# Changes to an antibody Fv against molybdopterin synthase sulfur carrier subunit

The target was the molybdopterin synthase sulfur carrier subunit from Ogataea.

Target sequence: MVAVAIEYFGPAKTYTNGVAHERVELTEPATLNTLIQHVGRSYSSEFAQYIVSSCGVVVNEDYVETERIGIEFFGKNIALQSGDVVGIIPPVSSG

Starting Fv, with heavy and light chains each numbered sequentially: VH: QVHLVQSGAEVKKPGASVKVSCKASGYDDDFYFIHWVRQAPGQRLEWMGWILMGKTSPRYSQKFQDRVTITRDTSASTAYMELSSLRSEDTAVYYCALKYLSEYDHYIEIWGQGTMVTVSS VL: DIVMTQSPDSLAVSLGERATINCKSSQNVTKGGKNFNPLAWYQQKPGQPPKLLFYWLFIQLSGVPDRFSGSGSGTDFTLTISSLQAEDVAVYYCHQKLSRQRTFGGGTKVEIK

Co-folded model of the target and the binder:
């Protein structure tokens, strides 16, 4: 099991019923993909799609470059380790 | 309320090392970052590195990588920054900063009071 | 290194007037098209540690007045104070957090005219 934290910034909390952050335990091998699929199961597939299509994602404050063509492919090559902190950063509404 | 208390001012000779402590109070989770940033008199801020209190592996800026060591003691809620092979150019105020997302969806960034390190012959 | 260049170095503005602070990076720091800007703005008053105003360009911290706004993308970023107040007298720094090369700008000192 790999224990990570996930932080939901700003409007992302609308999908989590007000949960701003949580710890998630993932079976090995743990990846950003398996985390986002877990989020989809825990809250909704709509939220997982929102993350993939619209949100910035950081691991330990470093921006993740990955394919955004679907939940099944998002972050498959981004390994997670115990203690990692993943941030979900929604796009800003117009300024 | 979360706050950071740093160790006191230091005067060092060139070639010595300094170890600055940063104690976090009022936060009881290990999923927060402690960053170290310095500011020489009249100069811009410089990021030195961070440690995530739940992990053993810190991250360092390339500039300081060879001379800085960042550690933590989770039982004491304290992070440490040690800078070795001191030079006069290392004279600066050294800050720690705590970052986390609160339960109330507030991004929190709290700074310690700063530790003046003076390196002089 | 990504060099952050601020302009002007100092700025004198009458109370209630607009203050505009520019920050230019030596490389493009915007990711995901226009969706991710790893740029922060800090305020620092004499003898005090810096205070974070904005994280990821647009994420305003609690307690930061609505008169502050951040904008920009790519290499060009702006902090605007729409109506300067006396408590806004400070040095302002931009800071980029793209990967391990996290650098600060040289600062812009804002004063009352």
């Amino acid at each position: 099991m790999v224990a990570v934290a996930i932080e939901y910034f700003g409007p992302a909390k609308t999908y989590t019923n007000g949960v701003a952050h949580e710890r998630v335990e993932l079976t090995e091998p743990a990846t950003l993909n398996t985390l986002i699929q877990h989020v989809g199961r825990s809250y909704s597939s709509e939220f997982a799609q929102y993350i993939v299509s619209s949100c910035g994602v950081v691991v330990n404050e470093d921006y993740v470059e990955t394919e955004r063509i679907g939940i099944e492919f998002f972050g498959k090559n981004i390994a997670l380790q115990s203690g990692d902190v993943v941030g979900i950063i929604p796009p800003v509404s117009s300024g | 309320q979360v706050h950071l208390v740093q160790s006191g001012a230091e005067v060092k000779k060139p070639g010595a090392s300094v170890k600055v402590s940063c104690k976090a109070s009022g936060y009881d989770d290990d999923f927060y970052f402690i960053h170290w940033v310095r500011q020489a008199p009249g100069q811009r801020l410089e990021w030195m590195g961070w440690i995530l209190m739940g992990k053993t592996s810190p991250r360092y800026s390339q500039k300081f990588q060879d001379r800085v060591t960042i550690t933590r003691d989770t039982s004491a809620s304290t992070a440490y920054m040690e800078l070795s092979s001191l030079r006069s150019e290392d004279t600066a105020v050294y800050y720690c900063a705590l970052k986390y997302l609160s339960e109330y969806d507030h991004y929190i960034e709290i700074w310690g009071q700063g530790t003046m390190v003076t390196v002089s012959s | 290194d990504i060099v952050m260049t601020q302009s002007p170095d100092s700025l004198a503005v009458s109370l209630g007037e607009r203050a505009t602070i520019n920050c230019k990076s030596s490389q493009n720091v915007t990711k995901g098209g226009k969706n991710f800007n790893p740029l922060a703005w800090y305020q620092q008053k004499p003898g005090q540690p810096p205070k974070l105003l904005f994280y990821w360009l647009f994420i305003q911290l609690s307690g930061v007045p609505d008169r502050f706004s951040g904008s920009g993308s790519g290499t060009d970023f702006t902090l605007t104070i729409s109506s300067l107040q006396a408590e806004d007298v400070a040095v302002y720094y931009c800071h980029q957090k793209l990967s391990r090369q996290r650098t600060f700008g040289g600062g812009t000192k804002v004063e009352i005219k």

All structures and binding outcomes were computed predictions, not laboratory measurements.

## Heavy F33V/L101F

The candidate carrying heavy F33V/L101F roughly matched the starting design in predicted binding and was not kept. Heavy Val33 lost the phenylalanine's packing against target Asn60, Glu61 and Val85. Heavy Phe101 added packing against target His21 but gave up backbone hydrogen bonds to Glu7 and His21. New contacts elsewhere may have offset these losses.

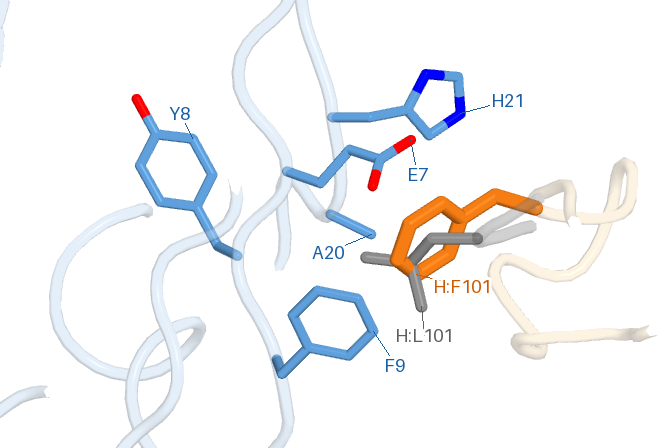
Heavy L101F near target Glu7, Phe9 and His21, with the old side chain gray, the new one orange and target residues blue. Throughout, dashed lines are the polar contacts of just the one model drawn; the text goes by what most predictions agree on, which may be fewer bonds.

## Heavy L52D/K99V and light Y55E

The computed outcome of heavy L52D/K99V with light Y55E was strongly negative, and no reliable pose emerged. Heavy Leu52 had rested against target Val85, while light Tyr55 had hydrogen-bonded to target Glu61. Adding two carboxylates and removing a lysine probably suited this acidic surface poorly.

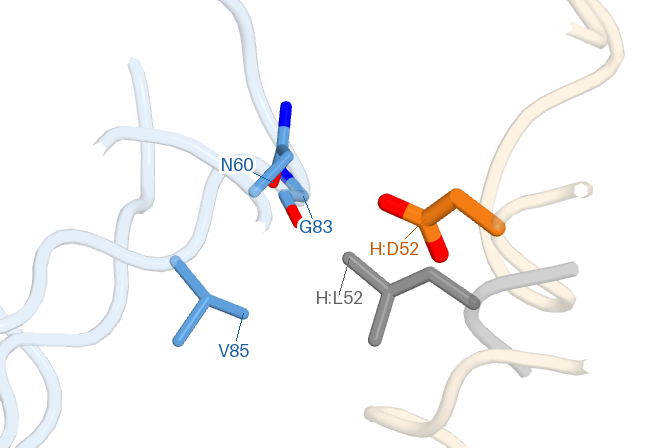
Heavy L52D with target Asn60, Gly83 and Val85.

## Heavy D30G/L52W/L101I

Under heavy D30G/L52W/L101I, predicted binding was worse. Heavy Trp52 reached target Gly83, but heavy Ile101 lost the leucine's backbone hydrogen bonds and its packing against target Phe9 and Ala20. Beside the new glycine, heavy Asp29 lost its salt bridge to target Arg23.

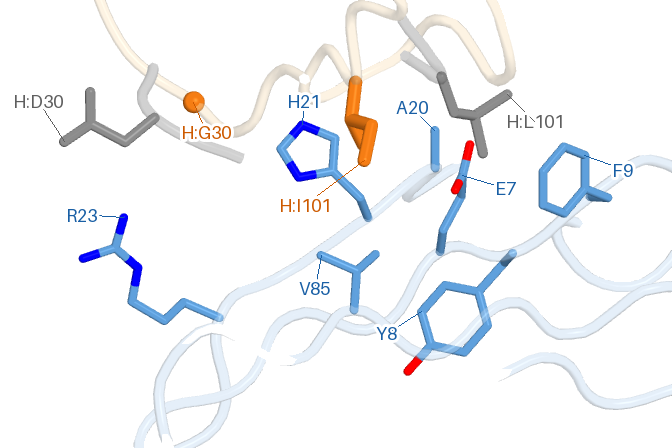
Heavy L101I and D30G near target Glu7, Phe9, His21 and Arg23.

## Heavy G54H and light F36W

The candidate with heavy G54H and light F36W was predicted to underperform the running best. Heavy His54 met target Gly83, but light Trp36 traded target Val58 and Ile89 for Gly56, suggesting that the larger ring fitted this hydrophobic patch poorly. Two light-chain residues also lost polar contacts with target Glu61.

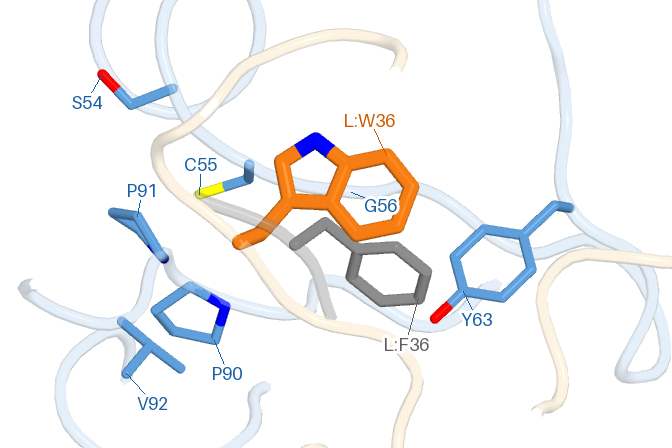
Light F36W near target Gly56 and Tyr63, with the old binder laid onto the new pose.

## Heavy D29S/F33I/L101H

For heavy D29S/F33I/L101H, the computed outcome was about flat, and the starting design remained the running best. Heavy Ser29 lost the salt bridge to target Arg23, and heavy Ile33 no longer reached target Val85. Heavy His101 lost the backbone hydrogen bonds but lay against target Glu7, Phe9, Ala20 and His21, perhaps compensating.

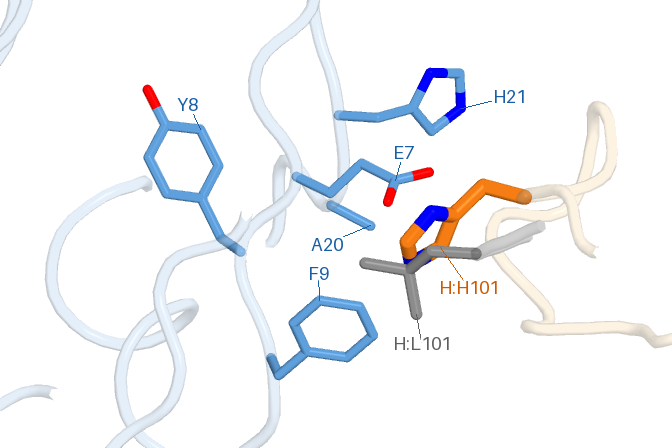
Heavy L101H near target Glu7, Phe9, Ala20 and His21.

## Heavy K55S/Y104D/D105E

With heavy K55S/Y104D/D105E, predicted binding was far worse, and the Fv could not be placed with confidence. Heavy Lys55 and Asp105 had formed salt bridges with target Asp84 and Lys13, respectively, while heavy Tyr104 had only grazed that lysine. Losing the bridge to target Asp84 while adding negative charge was a plausible cause.

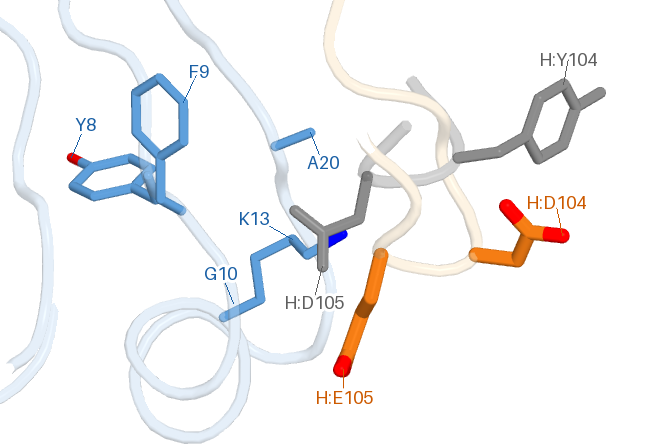
Heavy D105E and Y104D with target Phe9, Lys13 and Ala20.

## Heavy K55H and light R102N

The candidate carrying heavy K55H and light R102N fell far below the running best in predicted binding, with no dependable pose. Heavy Lys55 had paired with target Asp84, and light Arg102 with target Glu61 and Asp62. The largely neutral replacements presumably could not sustain those salt bridges.

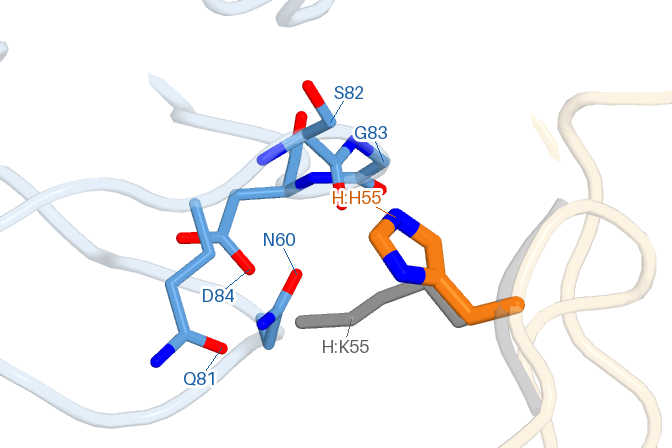
Heavy K55H near target Gly83 and Asp84, with the candidate laid onto the earlier pose.

## Heavy F33L and light G32F

The computed outcome of heavy F33L with light G32F was positive, making this candidate the running best. Light Gly32 had only brushed target Tyr63, whereas the phenylalanine covered target Ser53, Ser54, Cys55 and Arg68. Heavy Leu33 retained only target Glu61. The newly covered surface may explain the gain, although neither change was tested alone.

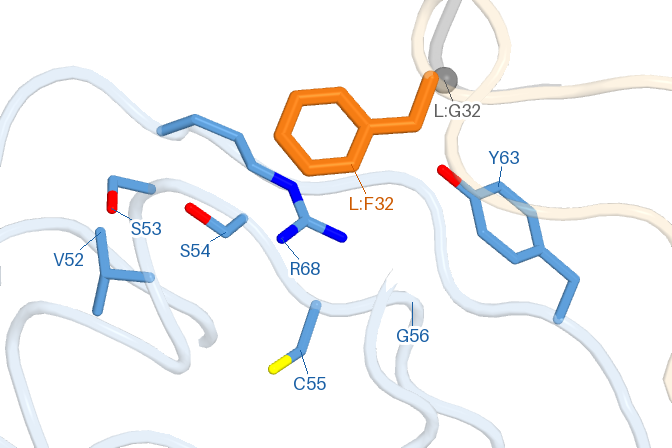
Light G32F near target Ser53, Ser54, Cys55 and Arg68.

## Heavy D29M and light F36L

Under heavy D29M and light F36L, modelled binding was far worse. Heavy Met29 could not form the salt bridge to target Arg23. The smaller light Leu36 lost target Val58 and Ile89, and nearby light Phe32 came away from target Ser53, Ser54 and Cys55, suggesting that one ring helped position the other.

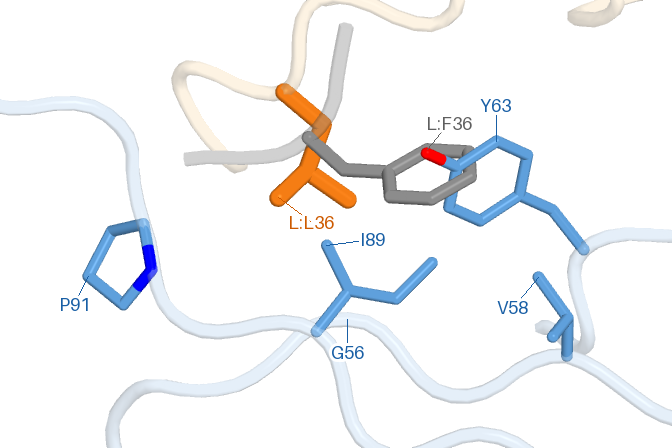
Light F36L near target Val58, Tyr63 and Ile89.

## Heavy L33S and light F36L/R102F

The candidate with heavy L33S and light F36L/R102F was predicted to bind far less well than the running best. Heavy Ser33 hydrogen-bonded to target Glu61, but light Phe102 forfeited the salt bridges to target Glu61 and Asp62. Light Leu36 again missed target Val58 and Ile89, and now Tyr63 too.

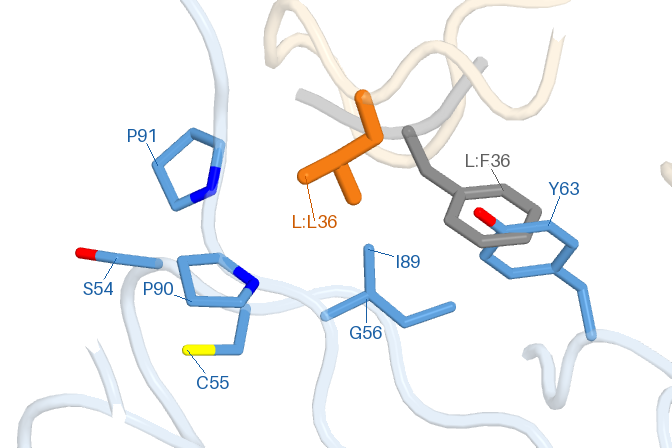
Light F36L near target Gly56, Tyr63 and Pro91.

## Heavy G54A/L101H and light Y55A

Heavy G54A/L101H with light Y55A gave a positive computed outcome and became the running best. The added methyl group at heavy position 54 brought packing against target Gly83. Heavy His101 kept target Glu7 and exchanged His21 for Phe9 and Ala20, while light Ala55 let go of target Phe9. Heavy L101H had also appeared in a flat candidate, so its own contribution was uncertain.

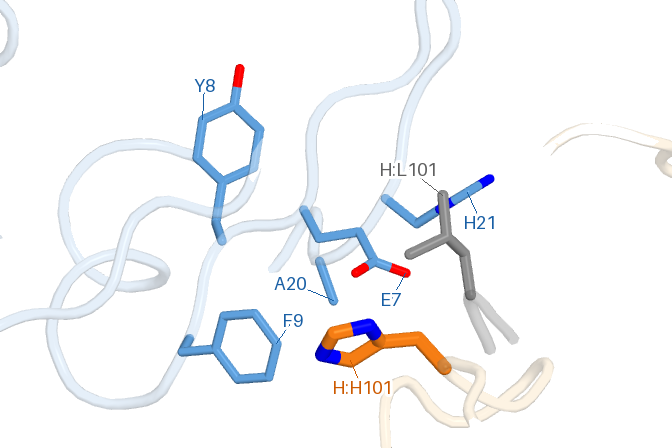
Heavy L101H near target Glu7, Phe9 and Ala20, with the old binder laid onto the new pose.

## Heavy R59Y/D105L and light I59V

With heavy R59Y/D105L and light I59V, predicted binding was worse. Heavy Tyr59 lost the salt bridge to target Asp62, heavy Leu105 lost a backbone hydrogen bond to target Lys13, and the shorter light Val59 scarcely reached target Phe9. A new hydrogen bond from heavy His106 to target Lys13 apparently did not compensate.

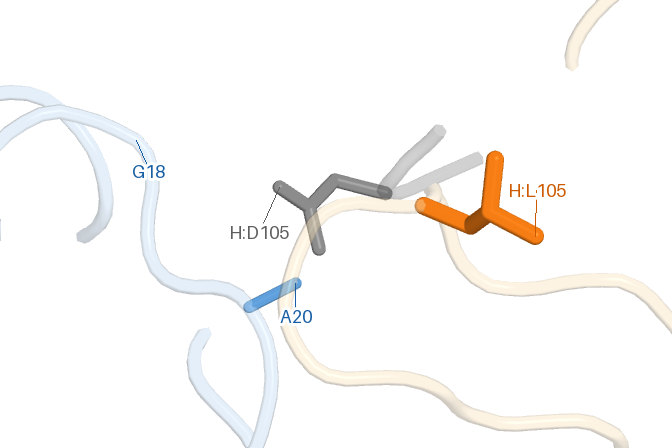
Heavy D105L near target Gly18 and Ala20.

## Heavy A54I and light K31L/R102E

The candidate carrying heavy A54I and light K31L/R102E trailed the running best by a wide margin in predicted binding. Heavy Ile54 and light Leu31 preserved their respective contacts with target Gly83 and Tyr63. Light Glu102 lost both target Glu61 and Asp62, probably through charge repulsion, and heavy His35 lost its hydrogen bond to target Glu61.

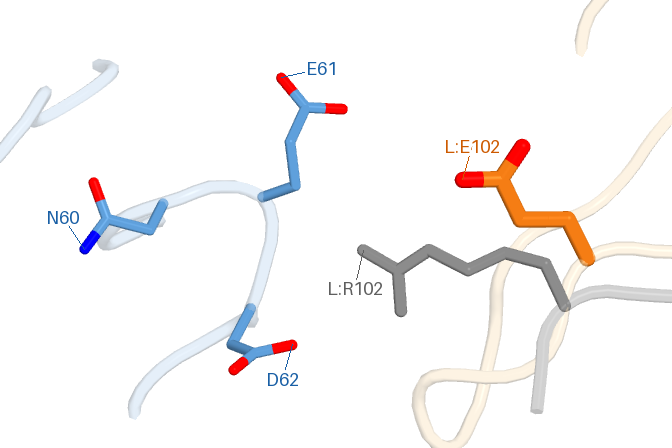
Light R102E near target Asn60, Glu61 and Asp62.

## Heavy L52N/D105G and light I59F

The computed outcome of heavy L52N/D105G with light I59F was positive, and all three changes entered the running best. Where the leucine had made only glancing contacts, heavy Asn52 hydrogen-bonded to target Asn60 and the Gly83 backbone. Light Phe59 stayed against target Phe9, and heavy His101 gained a hydrogen bond to target Glu7. The new bonds may have outweighed heavy Gly105's withdrawal from target Lys13 and Ala20.

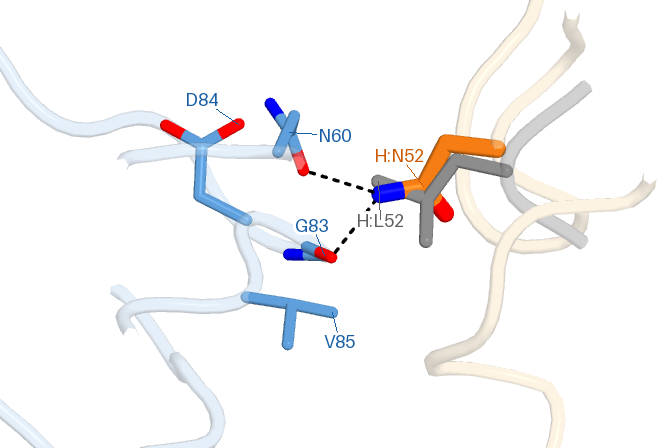
Heavy L52N near target Asn60 and Gly83.

## Heavy N52Q and light K97V/L98Y

Under heavy N52Q and light K97V/L98Y, predicted binding was worse. Heavy Gln52 kept the hydrogen bond to target Gly83 but lost that to Asn60, perhaps because its amide extended too far. Light Tyr98 lost the leucine's packing against target Tyr63, and light Val97 removed a positive charge near target Glu61.

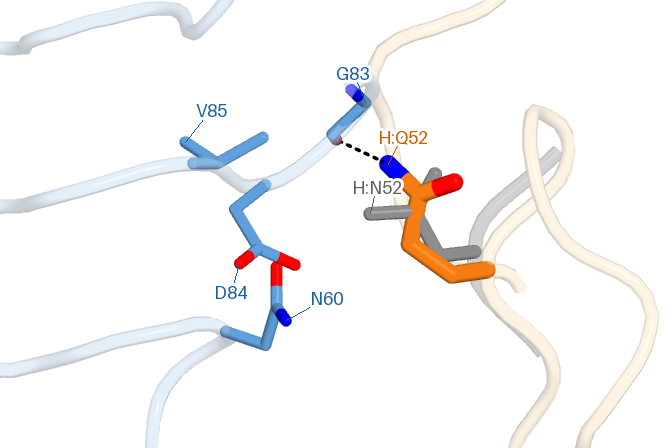
Heavy N52Q near target Asn60 and Gly83.

## The final design and what the target favored

The overall best combined heavy F33L/L52N/G54A/L101H/D105G with light G32F/Y55A/I59F. It was predicted to bind far better than the start, with a confidently modelled interface.

Final Fv: VH: QVHLVQSGAEVKKPGASVKVSCKASGYDDDFYLIHWVRQAPGQRLEWMGWINMAKTSPRYSQKFQDRVTITRDTSASTAYMELSSLRSEDTAVYYCALKYHSEYGHYIEIWGQGTMVTVSS VL: DIVMTQSPDSLAVSLGERATINCKSSQNVTKFGKNFNPLAWYQQKPGQPPKLLFAWLFFQLSGVPDRFSGSGSGTDFTLTISSLQAEDVAVYYCHQKLSRQRTFGGGTKVEIK

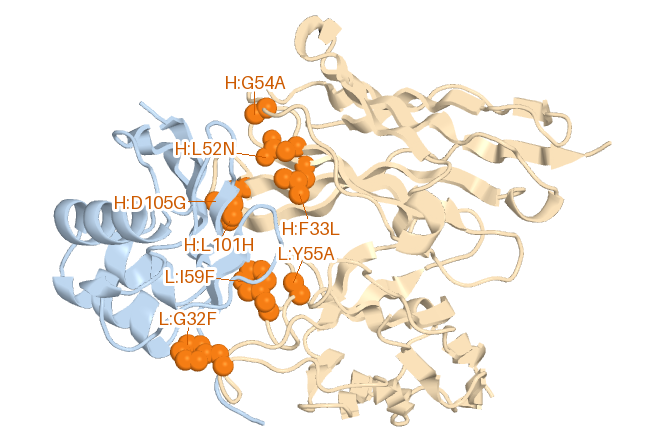
The final complex, with the target pale blue, the binder pale orange and side chains that differ from the start as orange spheres.

Because no change was tested alone, the preferences at each position remained inferences. The predictions favored positive charge facing the target's acidic loops: light Arg102 at target Glu61 and Asp62, heavy Arg59 at target Asp62, and heavy Lys55 at target Asp84. They also favored phenylalanine at light 36, against target Val58, Tyr63 and Ile89, and at light 32, across target Ser53 to Cys55. A short amide at heavy 52, a small side chain at heavy 54 and histidine at heavy 101 accompanied gains, while heavy 33 tolerated several hydrophobic residues.

The predictions argued against replacing light Arg102 or heavy Lys55, adding carboxylates near the acidic loops, putting leucine or tryptophan at light 36, and enlarging heavy Asn52.